A binder at this site has to fit a mostly helical surface where acidic, basic and neutral polar groups lie among aromatic rings. Any polar group it covers gives up water and needs a suitable partner in return. The target is the InsJ-like helix-turn-helix domain-containing protein of insertion element IS150, from Candidatus Hakubella thermalkaliphila, possibly a single domain of it. All structures and binding effects here are computed, and none is measured.

Target sequence: MARAKPHECRKHKIALLREQGALQPDPDSVRDEAFRSQEFFDAHDRVQVKYEMLRRHQVEGRSVTEVAESFGLSRQAFYKAEAVFEAQGIPGLLPRRRGPQGAHKCTDEILDFVEQWQAESGTTKAEKAVPVVEKQFGVKINPRTLERALARRKKKRPRKGQGTP

Starting nanobody (VHH): QVQLQESGGGLVQAGGSLRLSCAGSGRTESINRAAWFRQAPGKEREFVSSIFMRTGRTVYRDSVKGRFTIARDNAANAVYLQMNSLKPEDTAVYYCAAHLRYEDGFYWGQGTQVTVSS

This is the structural model for those sequences.
Amino acid sequence: MARAKPHECRKHKIALLREQGALQPDPDSVRDEAFRSQEFFDAHDRVQVKYEMLRRHQVEGRSVTEVAESFGLSRQAFYKAEAVFEAQGIPGLLPRRRGPQGAHKCTDEILDFVEQWQAESGTTKAEKAVPVVEKQFGVKINPRTLERALARRKKKRPRKGQGTP
Amino acid sequence: QVQLQESGGGLVQAGGSLRLSCAGSGRTESINRAAWFRQAPGKEREFVSSIFMRTGRTVYRDSVKGRFTIARDNAANAVYLQMNSLKPEDTAVYYCAAHLRYEDGFYWGQGTQVTVSS
């Protein structure tokens, strides 16, 4: 019934979900009984909502129409979620974050590649990496956008253990 | 329309193995995902395993993971369930199921009996 500081904890989680683009657009439209009655299931969490929708269909055998309606999503949204889940598993259900123009192109895969390339080439200039990224991934990224994404990543990335290969 | 026919069920001793087959006919090229479900007497039908036909990505019920393997043969329009280290609690009627993209529900086979004796 009562949760410790539920108002304050919910505000914090919702703000984080919104910032990451992972906030369910209309949490009240999620009608599934588990999401309405159990603390573990959070209708604000878009990834959790999509995952459970897919599980109800795939594991429990419920129809696409039934799960889409119960989870407040369209049949089109169902099929989009299913396709990304098929290809990428749960990580594919994470929404792409919208930021400054071009920032969404700086995926973790691209940033990993650039960091490795910089270590191998001995240069840190982002403008030098842009043509290499285009050749490898087919994506044109503004050098300033790439530079900002790399800098942002270094602030948040925990240091790897010493002596790890 | 898709029609599904299971085969390969039977009686086997605990610790043994069986391979179930599911042959499809009709619009089999449209099948997005194939699955196995099972139903023991007096119990509700339960999910066993599934496979996405395009990518080969698989999902397993926890209690069968490591013992059962789902596989596809797109040329033969067939899906298989290799069941190893069988236990008496695996005794059930096993159903093949298929979901076609953009259709609402599953197509089901008629089932094949698997009985595991101690």
């Amino acid at each position: 019934m009562a949760r410790a500081k539920p108002h304050e904890c919910r505000k914090h989680k919702i703000a984080l979900l919104r910032e990451q683009g992972a906030l369910q657009p209309d949490p009240d439209s999620v009608r599934d009984e588990a999401f309405r009655s159990q603390e573990f299931f959070d209708a604000h969490d878009r990834v959790q909502v999509k995952y459970e929708m897919l599980r109800r269909h795939q594991v429990e055998g419920r129809s696409v129409t039934e799960v889409a309606e119960s989870f407040g999503l369209s049949r089109q949204a169902f099929y989009k979620a299913e396709a990304v889940f098929e290809a990428q598993g749960i990580p594919g259900l994470l929404p792409r974050r919208r930021g400054p123009q071009g920032a969404h192109k700086c995926t973790d895969e691209i940033l990993d590649f650039v960091e490795q390339w910089q270590a191998e080439s001995g240069t840190t200039k982002a403008e030098k990496a842009v043509p290499v990224v285009e050749k490898q991934f087919g994506v044109k990224i503004n050098p300033r956008t790439l530079e900002r994404a790399l800098a942002r990543r270094k602030k948040k990335r925990p240091r790897k253990g010493q002596g790890t290969p | 329309q898709v029609q599904l026919q299971e085969s390969g069920g039977g009686l086997v001793q605990a610790g043994g193995s069986l391979r179930l087959s599911c042959a499809g006919s009709g619009r089999t090229e449209s099948i997005n995902r194939a699955a196995w479900f099972r139903q023991a007497p007096g119990k509700e039908r339960e999910f066993v395993s599934s496979i996405f036909m395009r990518t080969g990505r698989t999902v397993y019920r926890d209690s069968v993971k490591g013992r059962f393997t789902i596989a596809r043969d797109n040329a033969a329009n067939a899906v298989y369930l290799q069941m190893n280290s069988l236990k008496p609690e695996d005794t059930a009627v096993y159903y093949c199921a298929a979901h076609l993209r953009y259709e609402d529900g599953f197509y089901w086979g008629q089932g094949t009996q698997v009985t595991v004796s101690s």

Residues are numbered sequentially along each chain, without an antibody numbering scheme. Each mutant is made from and compared with the parent sequence, the best design up to that point.

## T55D

With T55D applied, binding is predicted to be reduced. In CDR2 of the binder, T55 rests against the target's E86 and hydrogen bonds to it. The mutant has no reliable pose, but putting one carboxylate beside another plausibly turns attraction into repulsion.

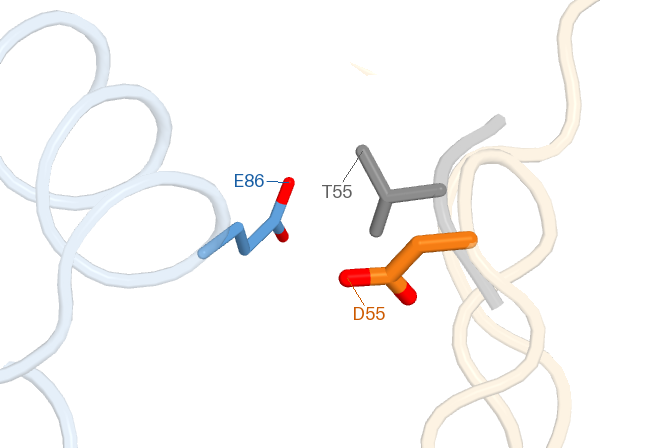
T55D beside target E86, with the old side chain gray, the new one orange and target residues blue. Here and below, any dashes link polar atoms that lie close in one sampled model; the text follows the consensus of the predictions, so the two can differ.

## N32H

If you make N32H, predicted binding goes down. The binder's N32, in CDR1, hydrogen bonds to target E82. Histidine can also donate a hydrogen bond, but its larger ring may not fit the same geometry. The model cannot place the mutant with confidence, so this remains an inference.

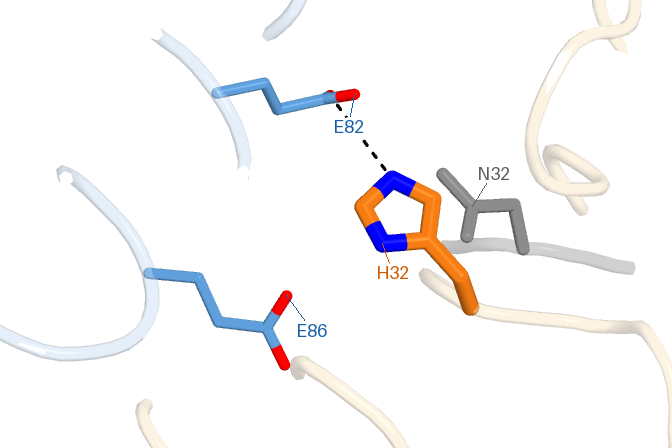
N32H with target E82 and E86.

## E103P

The E103P mutant likely binds more loosely than the parent sequence. E103, in CDR3, hydrogen bonds to target Y79 through its backbone. Proline has no amide hydrogen and restricts the main chain, and either property could disturb this contact. No dependable pose emerges.

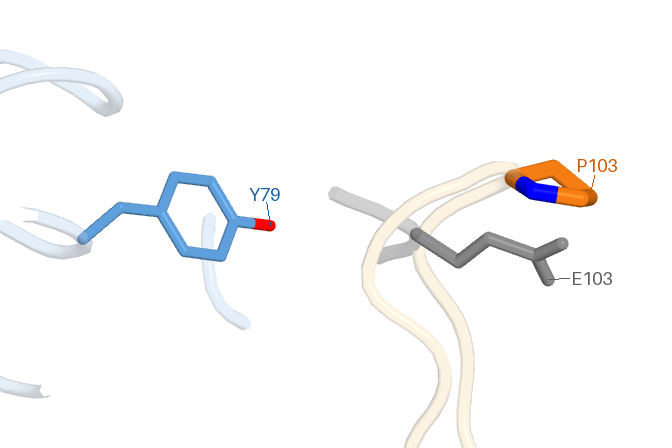
E103P near target Y79, with the mutant laid onto the earlier design's pose.

## H99I

H99I modifies CDR3, and predicted affinity falls. The binder's H99 lies against target H57, whereas the mutant's placement is uncertain. A branched hydrocarbon may be a poor match for a spot that offers polar partners.

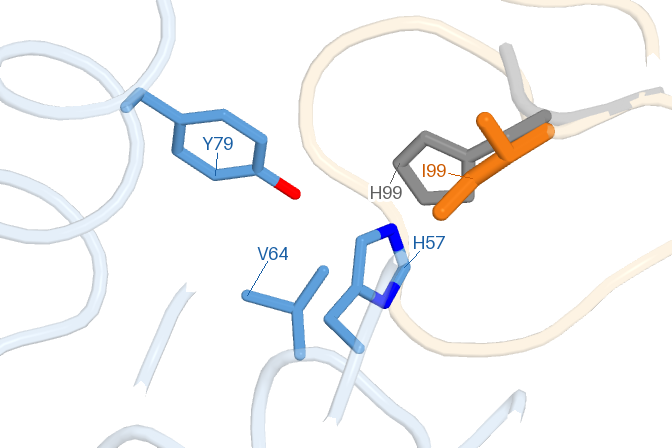
H99I with target H57, V64 and Y79, the mutant laid onto the earlier design's pose.

## H99R

With H99R applied, binding is presumably enhanced. Where histidine only touches target H57, arginine hydrogen bonds to it and forms a salt bridge with target E82. Its reach and positive charge probably account for the gain.

Nearby, the binder's R33 exchanges its hydrogen bond to target H57 for one to Q58. Binder S50 also bonds to Q58, and binder F52 meets target F85. H99R joins the parent sequence.

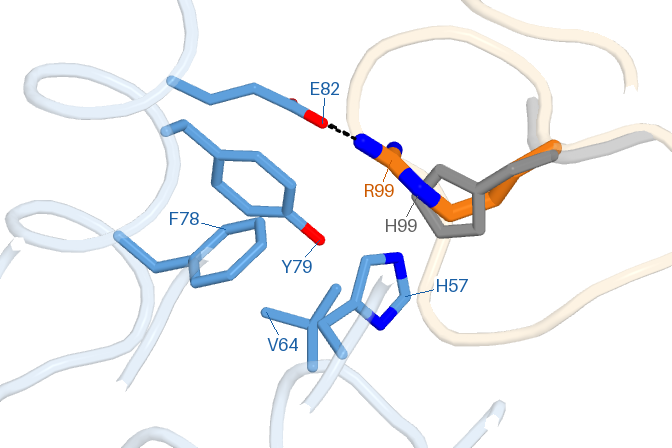
H99R among target H57, V64, F78, Y79 and E82.

## R33L

Make R33L, and predicted binding goes up by a large margin. In CDR1, R33 lies against target Q58, hydrogen bonds to it and forms a salt bridge with E82. Leucine keeps only the packing against Q58. Elsewhere, binder R57 gains contact with target Q88 and G89, and the backbone of binder Y102 bonds to target R75.

The lost polar contacts do not explain the gain. One possibility is that, with R99 already serving E82, a second arginine adds crowding and a desolvation cost that leucine avoids. R33L is carried forward alongside H99R.

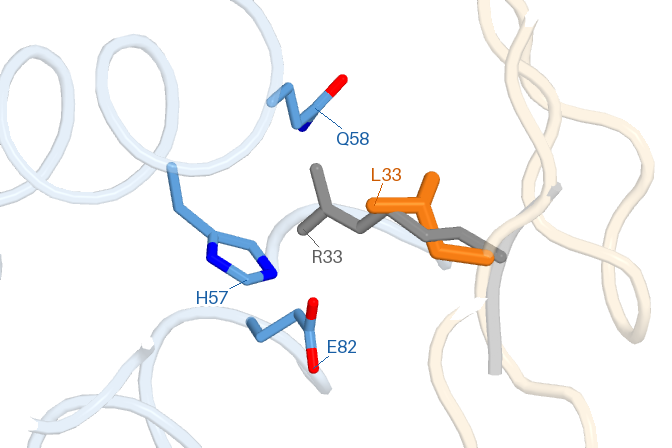
R33L with target H57, Q58 and E82, the old binder laid onto the new pose.

## D104N

The D104N mutant is likely on par with the parent sequence. D104, in CDR3, hydrogen bonds to target S63 and T65, pairs backbone to backbone with V64, and forms a salt bridge with R75. Asparagine loses the salt bridge and the S63 bond, but keeps the others and still touches R75. It adds a bond to the V64 backbone, while binder F52 picks up target Q58.

The charge therefore seems dispensable. The parent sequence keeps D104.

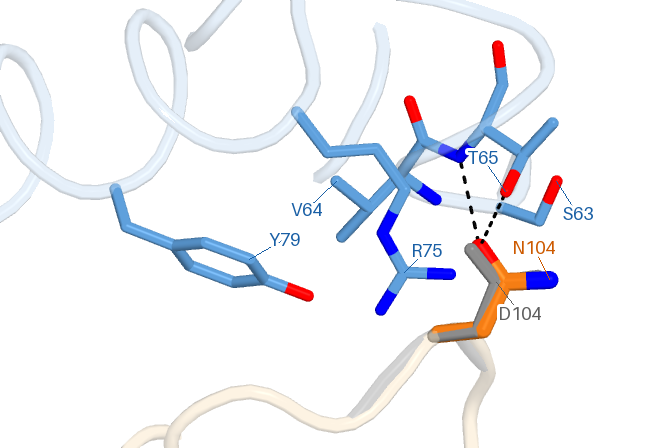
D104N with target S63, V64, T65, R75 and Y79.

## R101N

R101N changes CDR3, and the computed affinity falls. In the parent sequence, R101 forms a salt bridge with target E86. The shorter, neutral asparagine makes no lasting contact with the target, and a few packing contacts come and go elsewhere. Losing the charge pair is the simplest explanation.

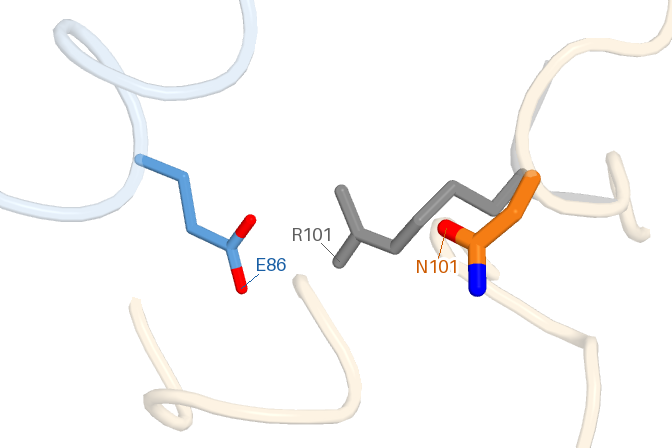
R101N near target E86.

## E103P revisited

With E103P applied to the parent sequence that now carries R33L+H99R, binding is predicted to be greatly reduced. E103 still makes its backbone hydrogen bond to target Y79, and the proline mutant again lacks a trustworthy pose. A loss in both backgrounds suggests that this stretch of main chain cannot accommodate proline.

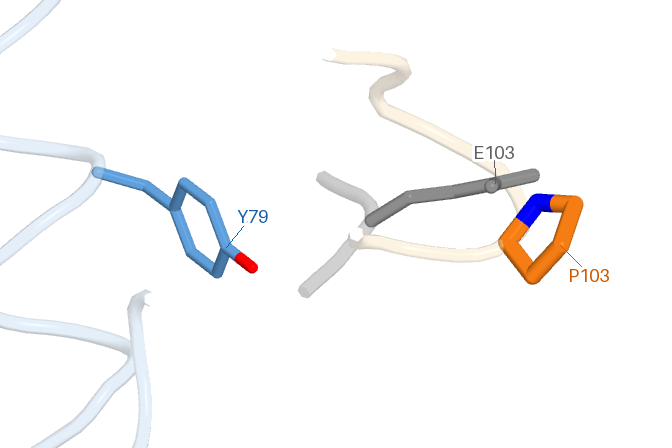
E103P near target Y79, with the mutant overlaid on the earlier design's pose.

## D104S

If you make D104S, predicted binding stays put. Like asparagine, serine gives up the contact with target S63 and the R75 salt bridge while hydrogen bonding to V64 and T65. It also loses the packing against R75, and binder F52 again meets target Q58. A small polar group able to reach T65 appears sufficient. The parent sequence is unchanged.

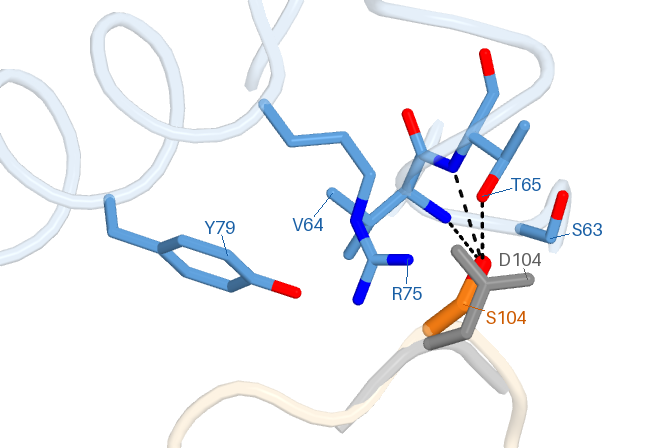
D104S with target S63, V64, T65, R75 and Y79.

## R57H

The R57H mutant is expected to bind more loosely. The binder's R57, in CDR2, hydrogen bonds to the backbone of target F85, E86 and A87 and lies along F85, E86, Q88 and G89. Histidine retains only the contact with F85.

These target residues sit at the end of a helix, where exposed carbonyls welcome a positively charged donor. Histidine probably lacks the length and the donors to cap it as arginine does.

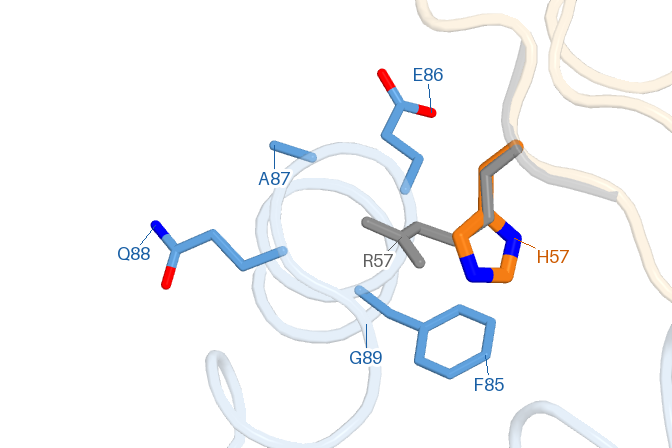
R57H with target F85, E86, A87, Q88 and G89.

## S50Y

Through S50Y, CDR2 acquires a ring, and predicted affinity holds steady. Tyrosine keeps serine's hydrogen bond to target Q58 and also presses against that residue. However, binder F47 loses contact with Q58, binder R57 its packing with target F85, and binder R99 its contact with target V64. The gain and the losses may cancel, and S50 stays.

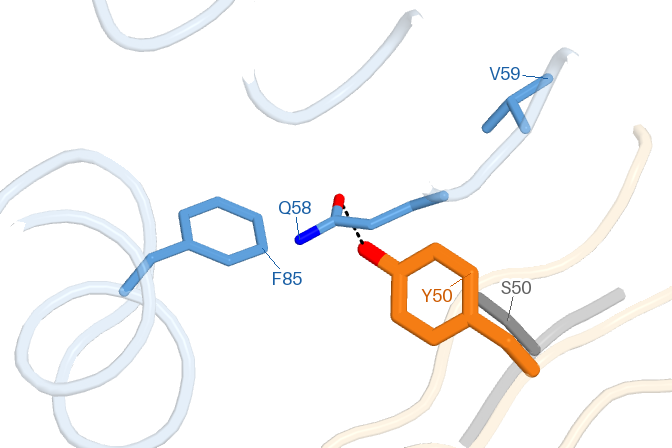
S50Y with target Q58, V59 and F85.

## F52Y

With F52Y applied, binding is presumably maintained. The ring of F52, in CDR2, sits against target E82, F85 and E86. Tyrosine preserves this fit and adds hydrogen bonds to target Q58 and E82. These may only repay the cost of taking the hydroxyl out of water. The parent sequence keeps F52.

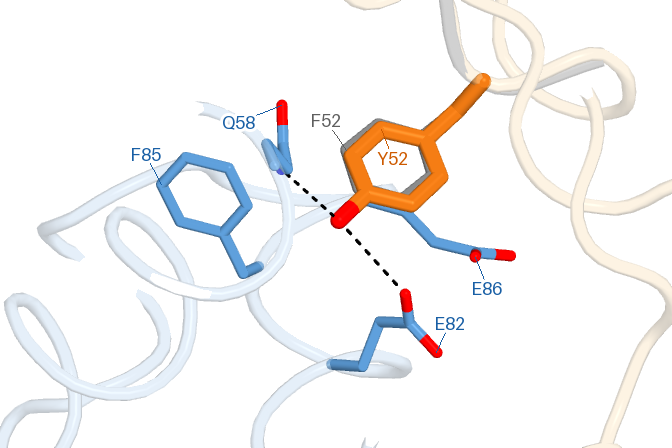
F52Y with target Q58, E82, F85 and E86.

## D104M

Make D104M, and predicted binding goes down sharply. Methionine is longer than aspartate and cannot reproduce its side-chain hydrogen bonds around target T65. No credible pose is found. Since asparagine and serine are tolerated, bulk or lost polarity is a likelier cause than lost charge.

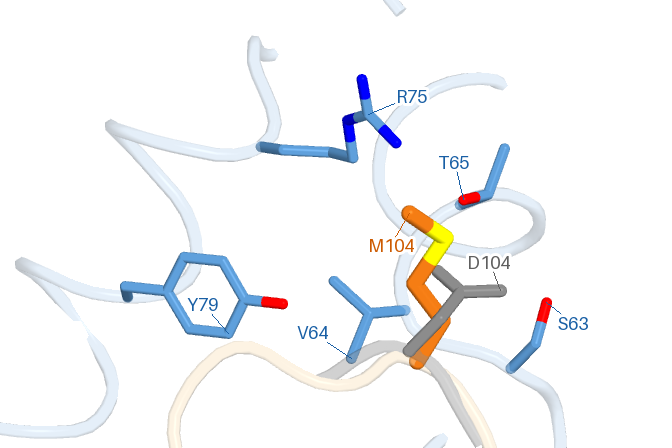
D104M with target S63, V64, T65, R75 and Y79.

## D104L

The D104L mutant likely binds far more loosely than the parent sequence. Leucine branches like aspartate but offers no side-chain hydrogen bonds to target S63 or T65, and this mutant cannot be placed reliably either. Taken together, the substitutions at this position suggest that it needs a compact polar residue.

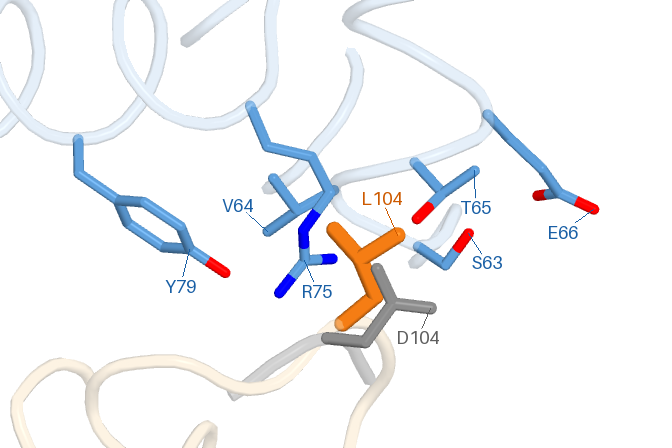
D104L with target S63, V64, T65, E66, R75 and Y79, the mutant laid onto the earlier design's pose.

## The resulting design

The best design is R33L+H99R. It is predicted to bind far better than the starting nanobody, and its modelled interface is confident.

Final sequence: QVQLQESGGGLVQAGGSLRLSCAGSGRTESINLAAWFRQAPGKEREFVSSIFMRTGRTVYRDSVKGRFTIARDNAANAVYLQMNSLKPEDTAVYYCAARLRYEDGFYWGQGTQVTVSS

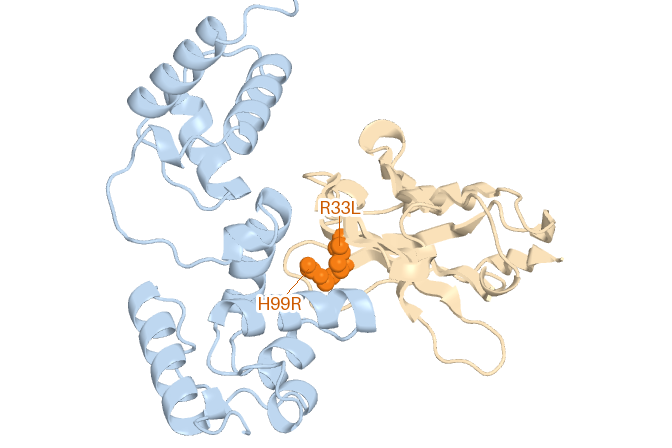
The final complex, with the target pale blue, the binder pale orange and the side chains that differ from the start as orange spheres.

## What the target wants

The predictions favor long, positively charged side chains along the target's acidic helix: binder R99 for E82 and H57, R101 for E86, and R57 for the backbone at the helix end. With R99 present, they favor leucine over arginine at binder position 33, against target Q58. Phenylalanine or tyrosine at 52 covers target E82, F85 and E86, and serine or tyrosine at 50 bonds to Q58.

In CDR3, the backbone of binder residues 102 to 104 engages target R75, Y79 and V64, and position 104 does best with aspartate, asparagine or serine. The predictions argue against bulky hydrophobic residues there, proline at 103, isoleucine at 99, histidine in place of N32 or R57, asparagine in place of R101, and an acid at 55 facing target E86.